# Designing a nanobody against a Lachnospiraceae anti-sigma factor antagonist

The target is an anti-sigma factor antagonist from Lachnospiraceae.

Target sequence: MEQFQVKGRTLVIRMPKELDHHTTGQIPGIADRMIGEKNIQRIEFDFRDTGFMDSSGIGVIMGRYQKLRLLGGSVAVTHVSDRIWRILHLAGVTKVIEVEKERNWKESK

Starting nanobody, numbered sequentially along the chain: EVQLVESGGGVVQPGGSLRLSCVASRIIIENSLMAWYRQTPGNQRDWLATILSAFLPFYADSVKGRFTVSRDNAKNTVYLQMNSLRPEDTALYYCRDVSNDYWGQGTLVTVSS

In silico complex, binder last:
Amino acid sequence: MEQFQVKGRTLVIRMPKELDHHTTGQIPGIADRMIGEKNIQRIEFDFRDTGFMDSSGIGVIMGRYQKLRLLGGSVAVTHVSDRIWRILHLAGVTKVIEVEKERNWKESK
Amino acid sequence: EVQLVESGGGVVQPGGSLRLSCVASRIIIENSLMAWYRQTPGNQRDWLATILSAFLPFYADSVKGRFTVSRDNAKNTVYLQMNSLRPEDTALYYCRDVSNDYWGQGTLVTVSS
Repeated sequence: MEQFQVKGRTLVIRMPKELDHHTTGQIPGIADRMIGEKNIQRIEFDFRDTGFMDSSGIGVIMGRYQKLRLLGGSVAVTHVSDRIWRILHLAGVTKVIEVEKERNWKESK
Repeated sequence: EVQLVESGGGVVQPGGSLRLSCVASRIIIENSLMAWYRQTPGNQRDWLATILSAFLPFYADSVKGRFTVSRDNAKNTVYLQMNSLRPEDTALYYCRDVSNDYWGQGTLVTVSS
């Protein structure tokens, strides 16, 4: 049950059940430290457990997106529910980063 | 009752600049996720830029580096500074309160010689 897992140059972050100003807490600080210390090129925000997100959650995602873009890296959001996808889509996030629904890998063919 | 009112549109030559404003009434947008869109005839509205309540902006590739979104919470206003305008930027520009799902009426920008 690792919230932060490094797989090669990819940092996978398991997001909490509710992602808001209360629960975003240490995620930005830990992620930013690991980008530097582990030479991370890609962050994947894994939303498989996440049922709720507000603008604080979008800030976490987009803050890391902008940081990694300056370093030539990338960000993806994975395993999102239909509800979370809609929030990200309406905010324009799906236009600038890869966002995969929980069922996207069934439709990728 | 709730209104988002865009202004600042007009006619400008290629390479020129315009600053759009979106003033909100009957709602406080300080904590809202605010966005700008544009629309050309026969097409759906295209997302351009979003600014979070913490002043973190992000942009569509087509406008990155030329457009800047900002907000002034004391004036309950969001801005879109448009530089290096091109004829293809000709469109009706809308602001949107994404958090509360309100749209403005739009302001027309025409870029032509």

Nothing here rests on measurement: every structure and every effect on binding is a computed prediction.

## Round 1: T50->Y and F58->K

Together, T50->Y and F58->K in the binder's CDR2 are predicted to weaken binding severely. In the starting design, T50 hydrogen-bonds to the backbone of target A91, and F58 rests on target M62, A91, G92 and V93. The variant has no reliable pose. Crowding by tyrosine and a lysine charge on a nonpolar surface are both plausible causes, but this pair cannot separate them.

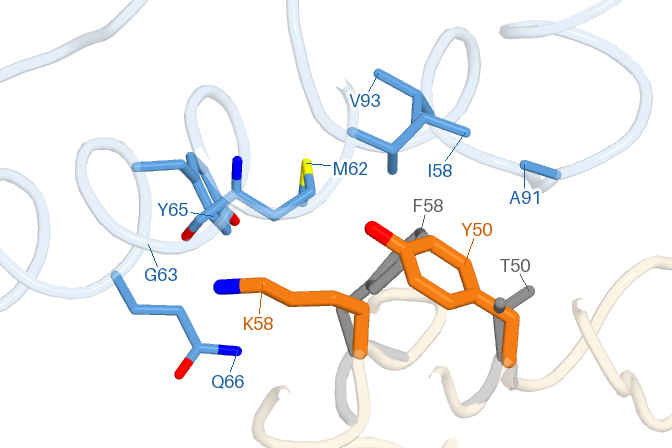
T50->Y and F58->K overlaid on the earlier pose near target M62, A91 and V93, with old side chains gray, new ones orange and target residues blue. The close-ups each come from a single predicted structure, whose polar contacts are dashed; the discussion ignores those that don't recur across predictions.

## Round 2: S53->G

Binding is evaluated for S53->G in CDR2, and the prediction is that it suffers. The serine only grazes target S55, yet without it the nanobody cannot be placed with confidence. So faint a contact hardly explains the loss, and we keep the starting design.

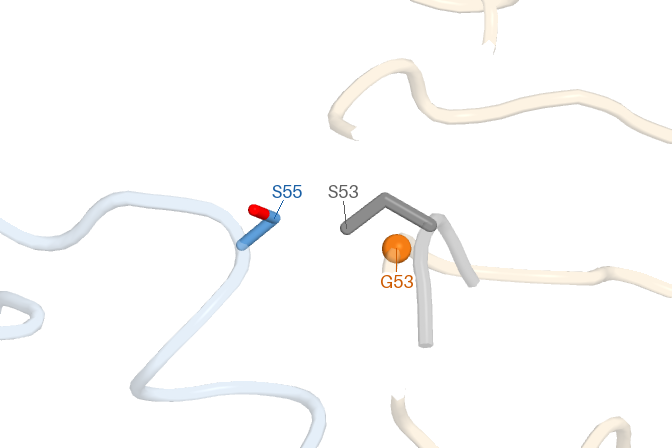
S53->G beside target S55.

## Round 3: F55->G

F55->G in the binder's CDR2 is expected to raise affinity. Neither residue touches the target consistently, but nearby binder S53 gains a hydrogen bond to target S55. I suspect that glycine, with its greater backbone freedom, lets the loop settle more favorably. This variant becomes the working design.

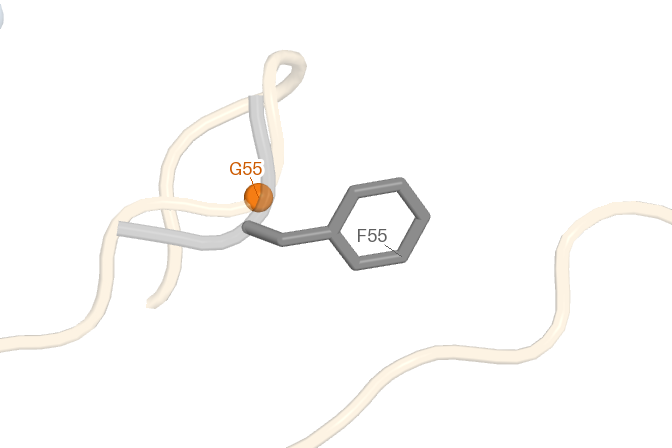
F55->G, with no target residue close enough to draw.

## Round 4: F58->Y

F58->Y has essentially no effect on predicted binding. Tyrosine keeps the ring's packing against target M62, A91, G92 and V93 and adds a hydrogen bond to the A91 backbone. That bond may only repay the cost of taking a hydroxyl out of water. Phenylalanine stays.

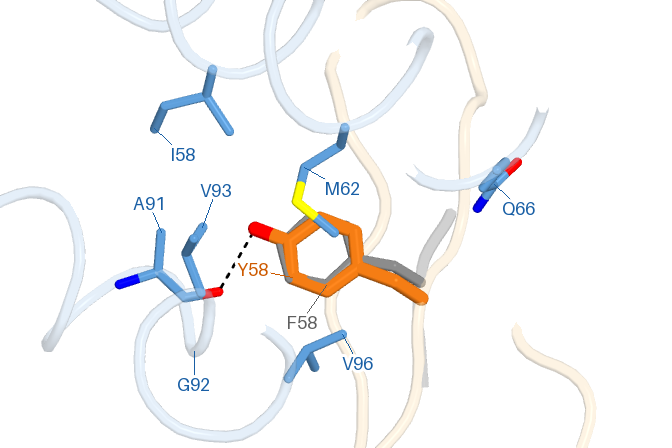
F58->Y among target I58, M62, A91, G92 and V93.

## Round 5: L33->I

Evaluated next is L33->I in CDR1, which helps modelled binding. Leucine only brushes target I58 and A91, whereas isoleucine packs against target S55. Branching closer to the backbone probably puts the same nonpolar bulk where this helix can meet it. I33 joins G55 in the working design.

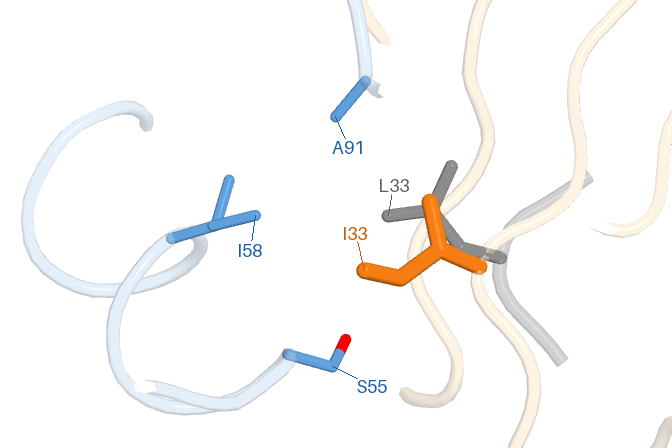
L33->I near target S55, I58 and A91.

## Round 6: L52->I and P57->Q

L52->I and P57->Q in CDR2 are expected to leave affinity about where it was. Binder residue 52 still lies against target I58 and now reaches S55, while residue 57 keeps its backbone hydrogen bond to target Q66. Elsewhere, binder I33, R96 and V98 gain packing on target I58, L90 and A91, respectively. The extra contacts bring no evident benefit, and neither change is kept.

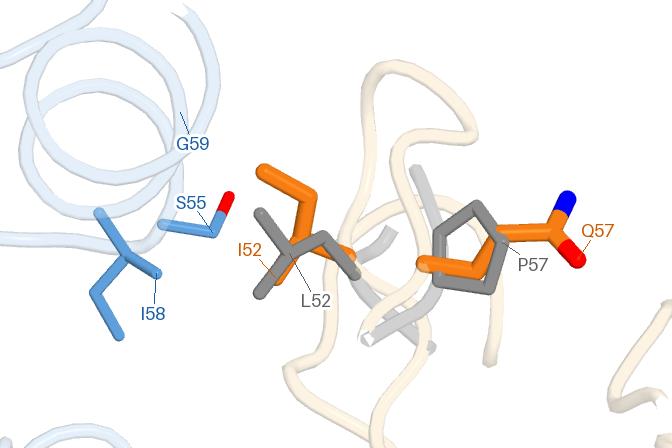
L52->I and P57->Q, with target S55, I58 and G59.

## Round 7: S32->A

S32->A in CDR1 makes no real difference to computed binding. Neither side chain has a lasting contact with the target, so the hydroxyl appears dispensable. The working design retains serine.

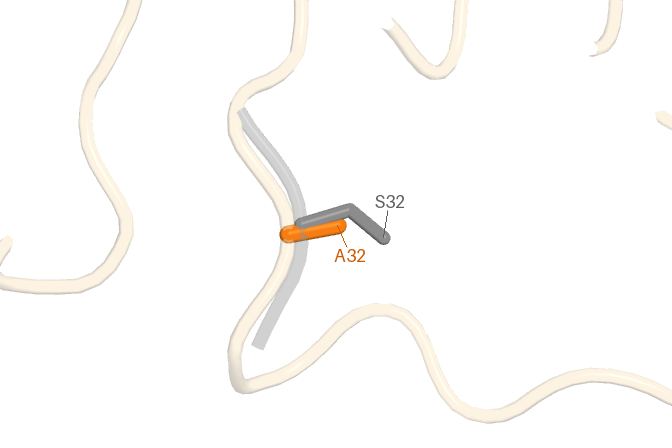
S32->A, with no target residue within drawing range.

## Round 8: N31->S

Binding is evaluated for N31->S, also in CDR1, which is predicted neither to help nor to hurt. One small polar residue replaces another, and neither engages the target steadily. We stay with asparagine.

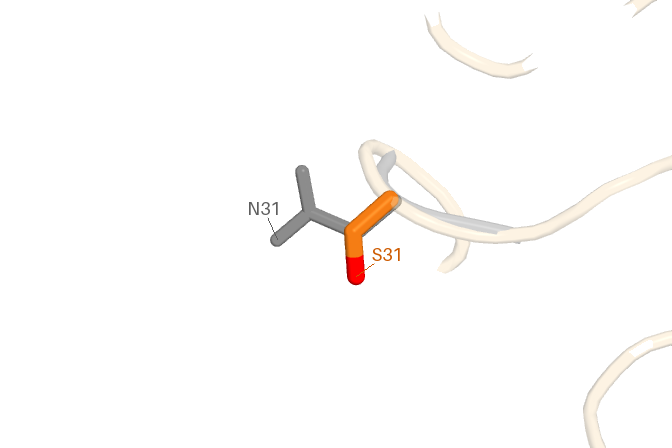
N31->S, with no target residue near enough to show.

## Round 9: L52->I and F58->L

L52->I and F58->L in the binder are expected to lower affinity sharply. Residue 52 shifts from target I58 to G59 and M62. At binder position 58, leucine keeps target M62 and V93 and picks up Y65 and V96, but loses I58, A91 and G92. Since I52 was tolerated in round 6, suspicion falls on the missing ring, though this pair alone cannot settle it.

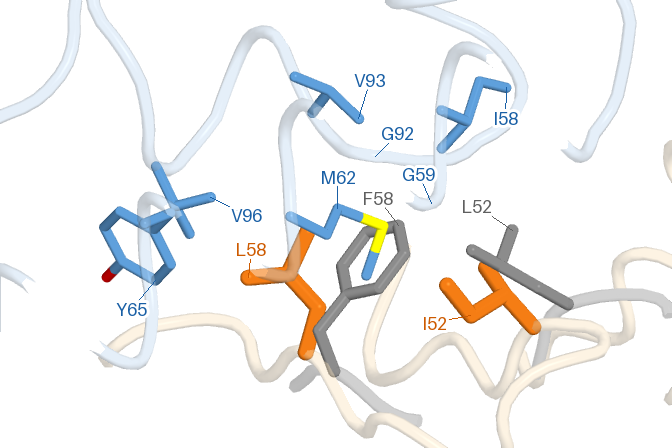
L52->I and F58->L among target I58, G59, M62, Y65, V93 and V96.

## Round 10: L56->Y and V98->I

L56->Y in CDR2 and V98->I in CDR3 leave predicted binding much the same. Tyrosine packs against target M62, as leucine did, and adds a hydrogen bond to its backbone. Isoleucine extends valine's contact with target L90 to A91. However, binder P57 loses its backbone bond to target Q66, so gains and losses may cancel. Neither change goes forward.

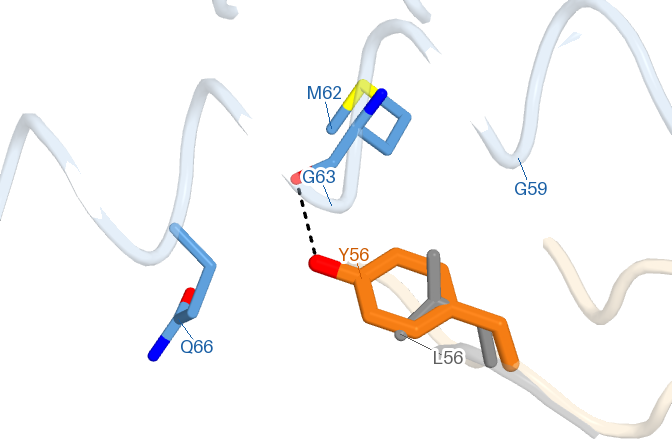
L56->Y beside target G59, M62, G63 and Q66.

## Round 11: Y59->M

Evaluation of Y59->M in CDR2 shows neither gain nor loss in modelled binding. Both side chains merely skim target V96. Binder K64 now packs against target R69, but that pairs two positive charges and probably offers little. Tyrosine remains.

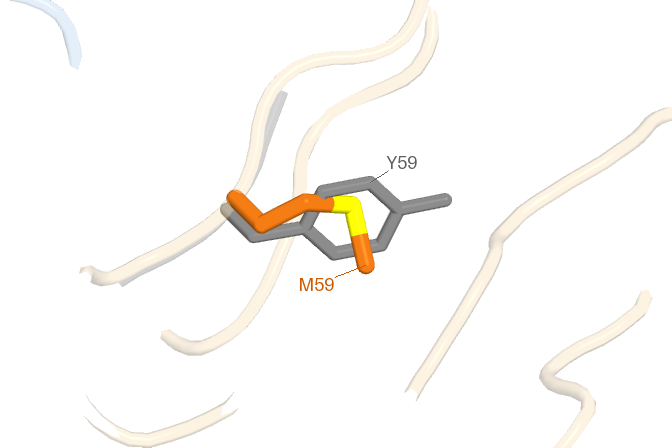
Y59->M, with no target residue close enough to include.

## Round 12: F58->L

F58->L on its own is expected to lower affinity greatly. The binder's phenylalanine spans target I58, M62, A91, G92 and V93, and with leucine no dependable pose emerges. This change is therefore enough to account for round 9. Being hydrophobic seems insufficient here: the patch apparently needs the broad, flat face that phenylalanine and tyrosine share.

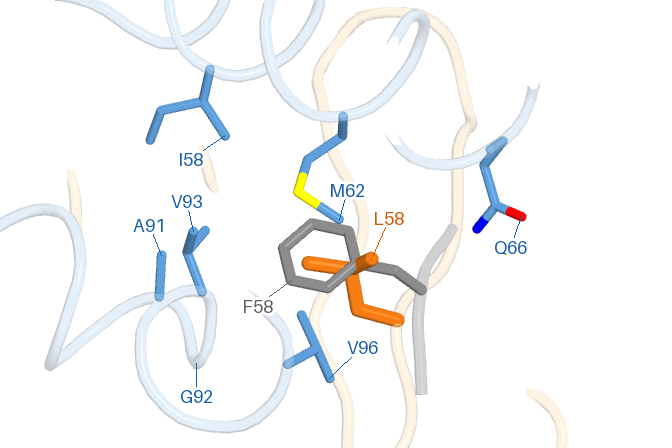
F58->L among target I58, M62, A91, G92 and V93.

## Round 13: S53->L

S53->L is predicted to weaken binding substantially. In the working design, the binder's serine hydrogen-bonds to target S55 through both its backbone and its side chain. Leucine loses both bonds and simply leans on that residue. Its bulk probably keeps the loop from approaching closely enough for the backbone bond, so the change is dropped.

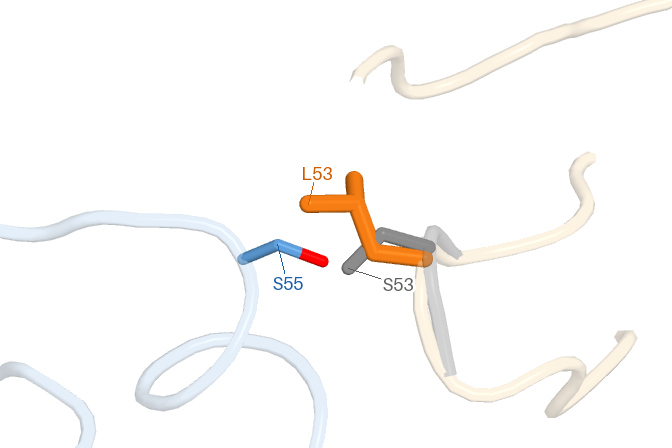
S53->L next to target S55.

## Round 14: V98->Y

Binding is evaluated for V98->Y in CDR3, and the prediction is far poorer. Valine sits against target L90, while the tyrosine variant finds no convincing pose. Isoleucine was accommodated in round 10, albeit with a second change, which suggests room for a little more aliphatic bulk but not for a large ring. Valine stays.

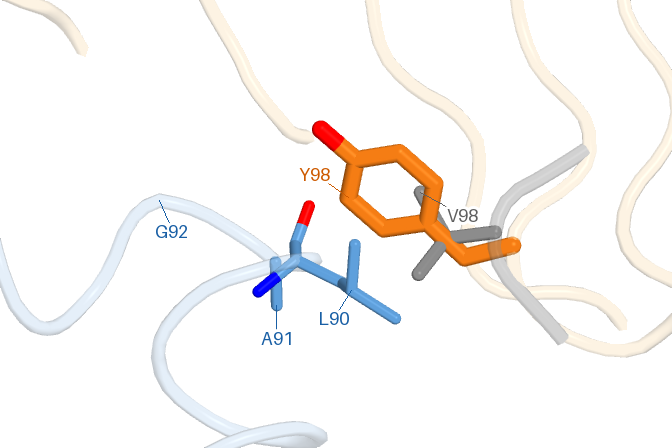
V98->Y overlaid on the earlier pose, near target L90, A91 and G92.

## Round 15: P57->V

P57->V in the binder is expected to leave affinity intact. The hydrogen bond to target Q66 comes from the binder's backbone and survives with valine, as it did with glutamine. Proline's rigid ring seems unnecessary, but replacing it here gains nothing, and the working design stands.

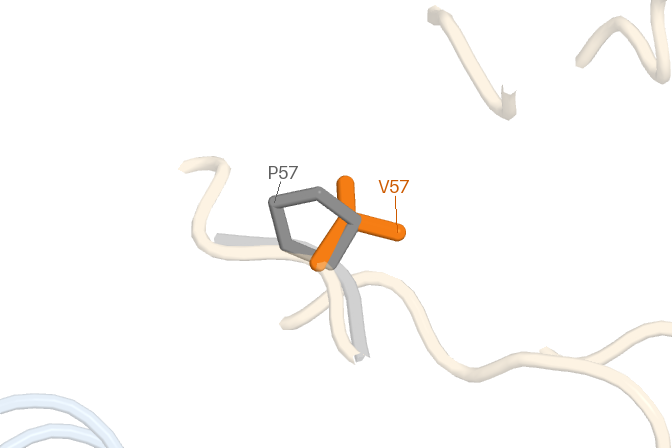
P57->V, with no target residue close enough to appear.

## Round 16: T50->M

T50->M weakens predicted binding drastically. Methionine has no hydroxyl to reproduce threonine's hydrogen bond to the backbone of target A91, and the model no longer settles on a trustworthy pose. Both the lost bond and the longer side chain could contribute. We keep threonine.

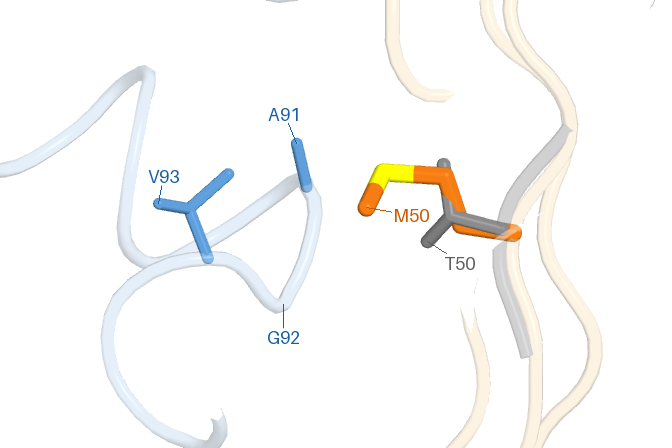
T50->M overlaid on the earlier pose, near target A91, G92 and V93.

## Round 17: F58->N

Evaluated next is F58->N, which badly hurts computed binding. The nanobody adopts a different pose, in which asparagine hydrogen-bonds to target K95 and the L90 backbone and packs against A91. Phenylalanine's contacts with target I58, M62, G92 and V93 are gone. The new polar bonds appear to be a poor substitute for covering that nonpolar patch, and the change is discarded.

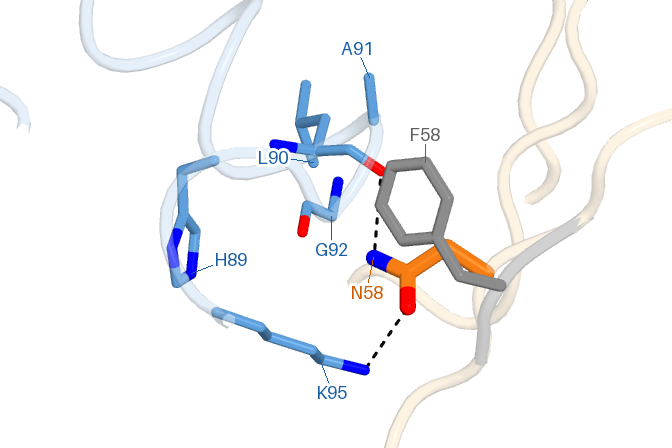
F58->N with the old binder overlaid on the new pose, near target H89, L90, A91, G92 and K95.

## Round 18: T50->I and P57->Q

T50->I and P57->Q in the binder are expected to reduce affinity steeply. No reliable pose remains in which to assess the former bonds to target A91 and Q66. Q57 was tolerated in round 6, making I50 the likelier culprit. Isoleucine branches like threonine but is larger and lacks the hydroxyl, consistent with a need for something small and polar. Neither change is retained.

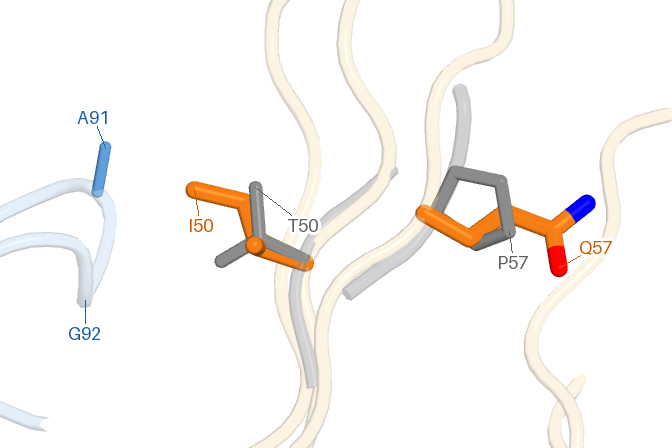
T50->I and P57->Q overlaid on the earlier pose, with target A91 and G92.

## Round 19: S53->G and P57->T

S53->G and P57->T together are predicted to improve binding. Glycine gives up the side-chain hydrogen bond to target S55 but keeps the backbone one, and threonine preserves the backbone bond to target Q66. Binder R96 and V98 gain packing on target L90 and A91, respectively, though the same gains brought no benefit in round 6.

S53->G alone was unfavorable in round 2, before G55 and I33 were present, so its effect may depend on its neighbors. P57->T is never tried alone, and neither change can take the credit. Both enter the working design.

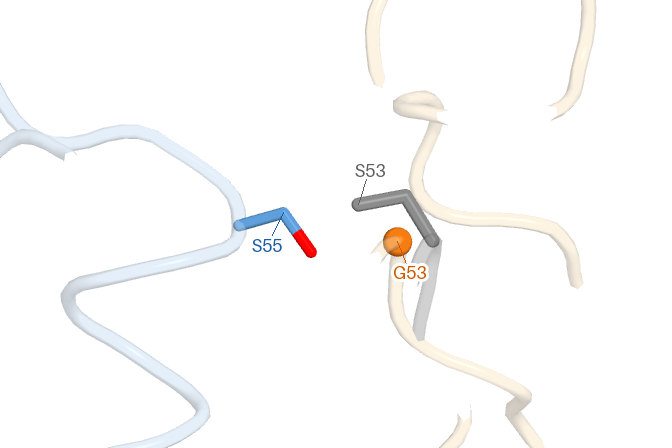
S53->G near target S55.

## What the predictions favor for this target

The best design carries L33->I, S53->G, F55->G and P57->T. It has a confidently modelled interface and is predicted to bind far better than the starting nanobody.

Final sequence: EVQLVESGGGVVQPGGSLRLSCVASRIIIENSIMAWYRQTPGNQRDWLATILGAGLTFYADSVKGRFTVSRDNAKNTVYLQMNSLRPEDTALYYCRDVSNDYWGQGTLVTVSS

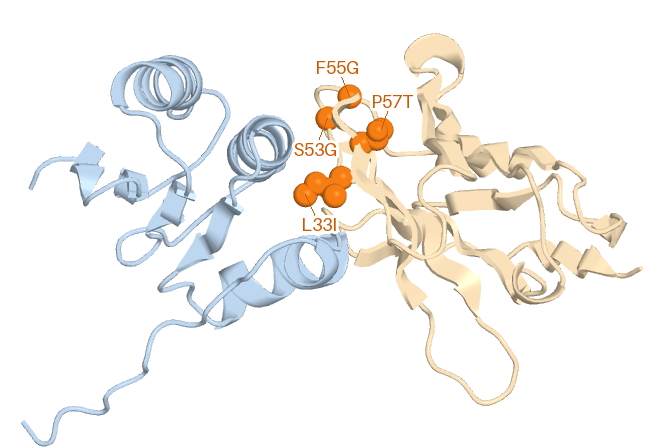
The final complex, with the target pale blue, the binder pale orange and the side chains that differ from the start as orange spheres.

The predictions favor a binder that covers the largely nonpolar surface formed by target I58, M62 and L90 through V96. At its center, binder position 58 wants an aromatic ring, either phenylalanine or tyrosine. Position 50 favors threonine, bonded to the backbone of target A91. Around these, aliphatic side chains suit position 33 against target S55 and I58, position 52 against I58, and position 98 against L90 and A91. Binder L56 covers target M62 and Q66.

The framework also contributes, although it is never varied. Binder Y37 bonds to the backbone of target L90, and W47 bonds to the A91 backbone while packing against A91, G92, K95 and V96.

In CDR2, the models favor glycine at binder position 55 and a small residue at 53 that allows a backbone bond to target S55. Position 57 reaches target Q66 through its backbone and accepts several side chains.

Avoid losing the ring at binder position 58, enlarging 50, or putting leucine at 53 or tyrosine at 98. Binder K64 and R96 remain near the like charges of target R69 and R86, and whether relieving that would help is untested. Added hydrogen bonds or packing contacts do not, by themselves, guarantee better predicted binding.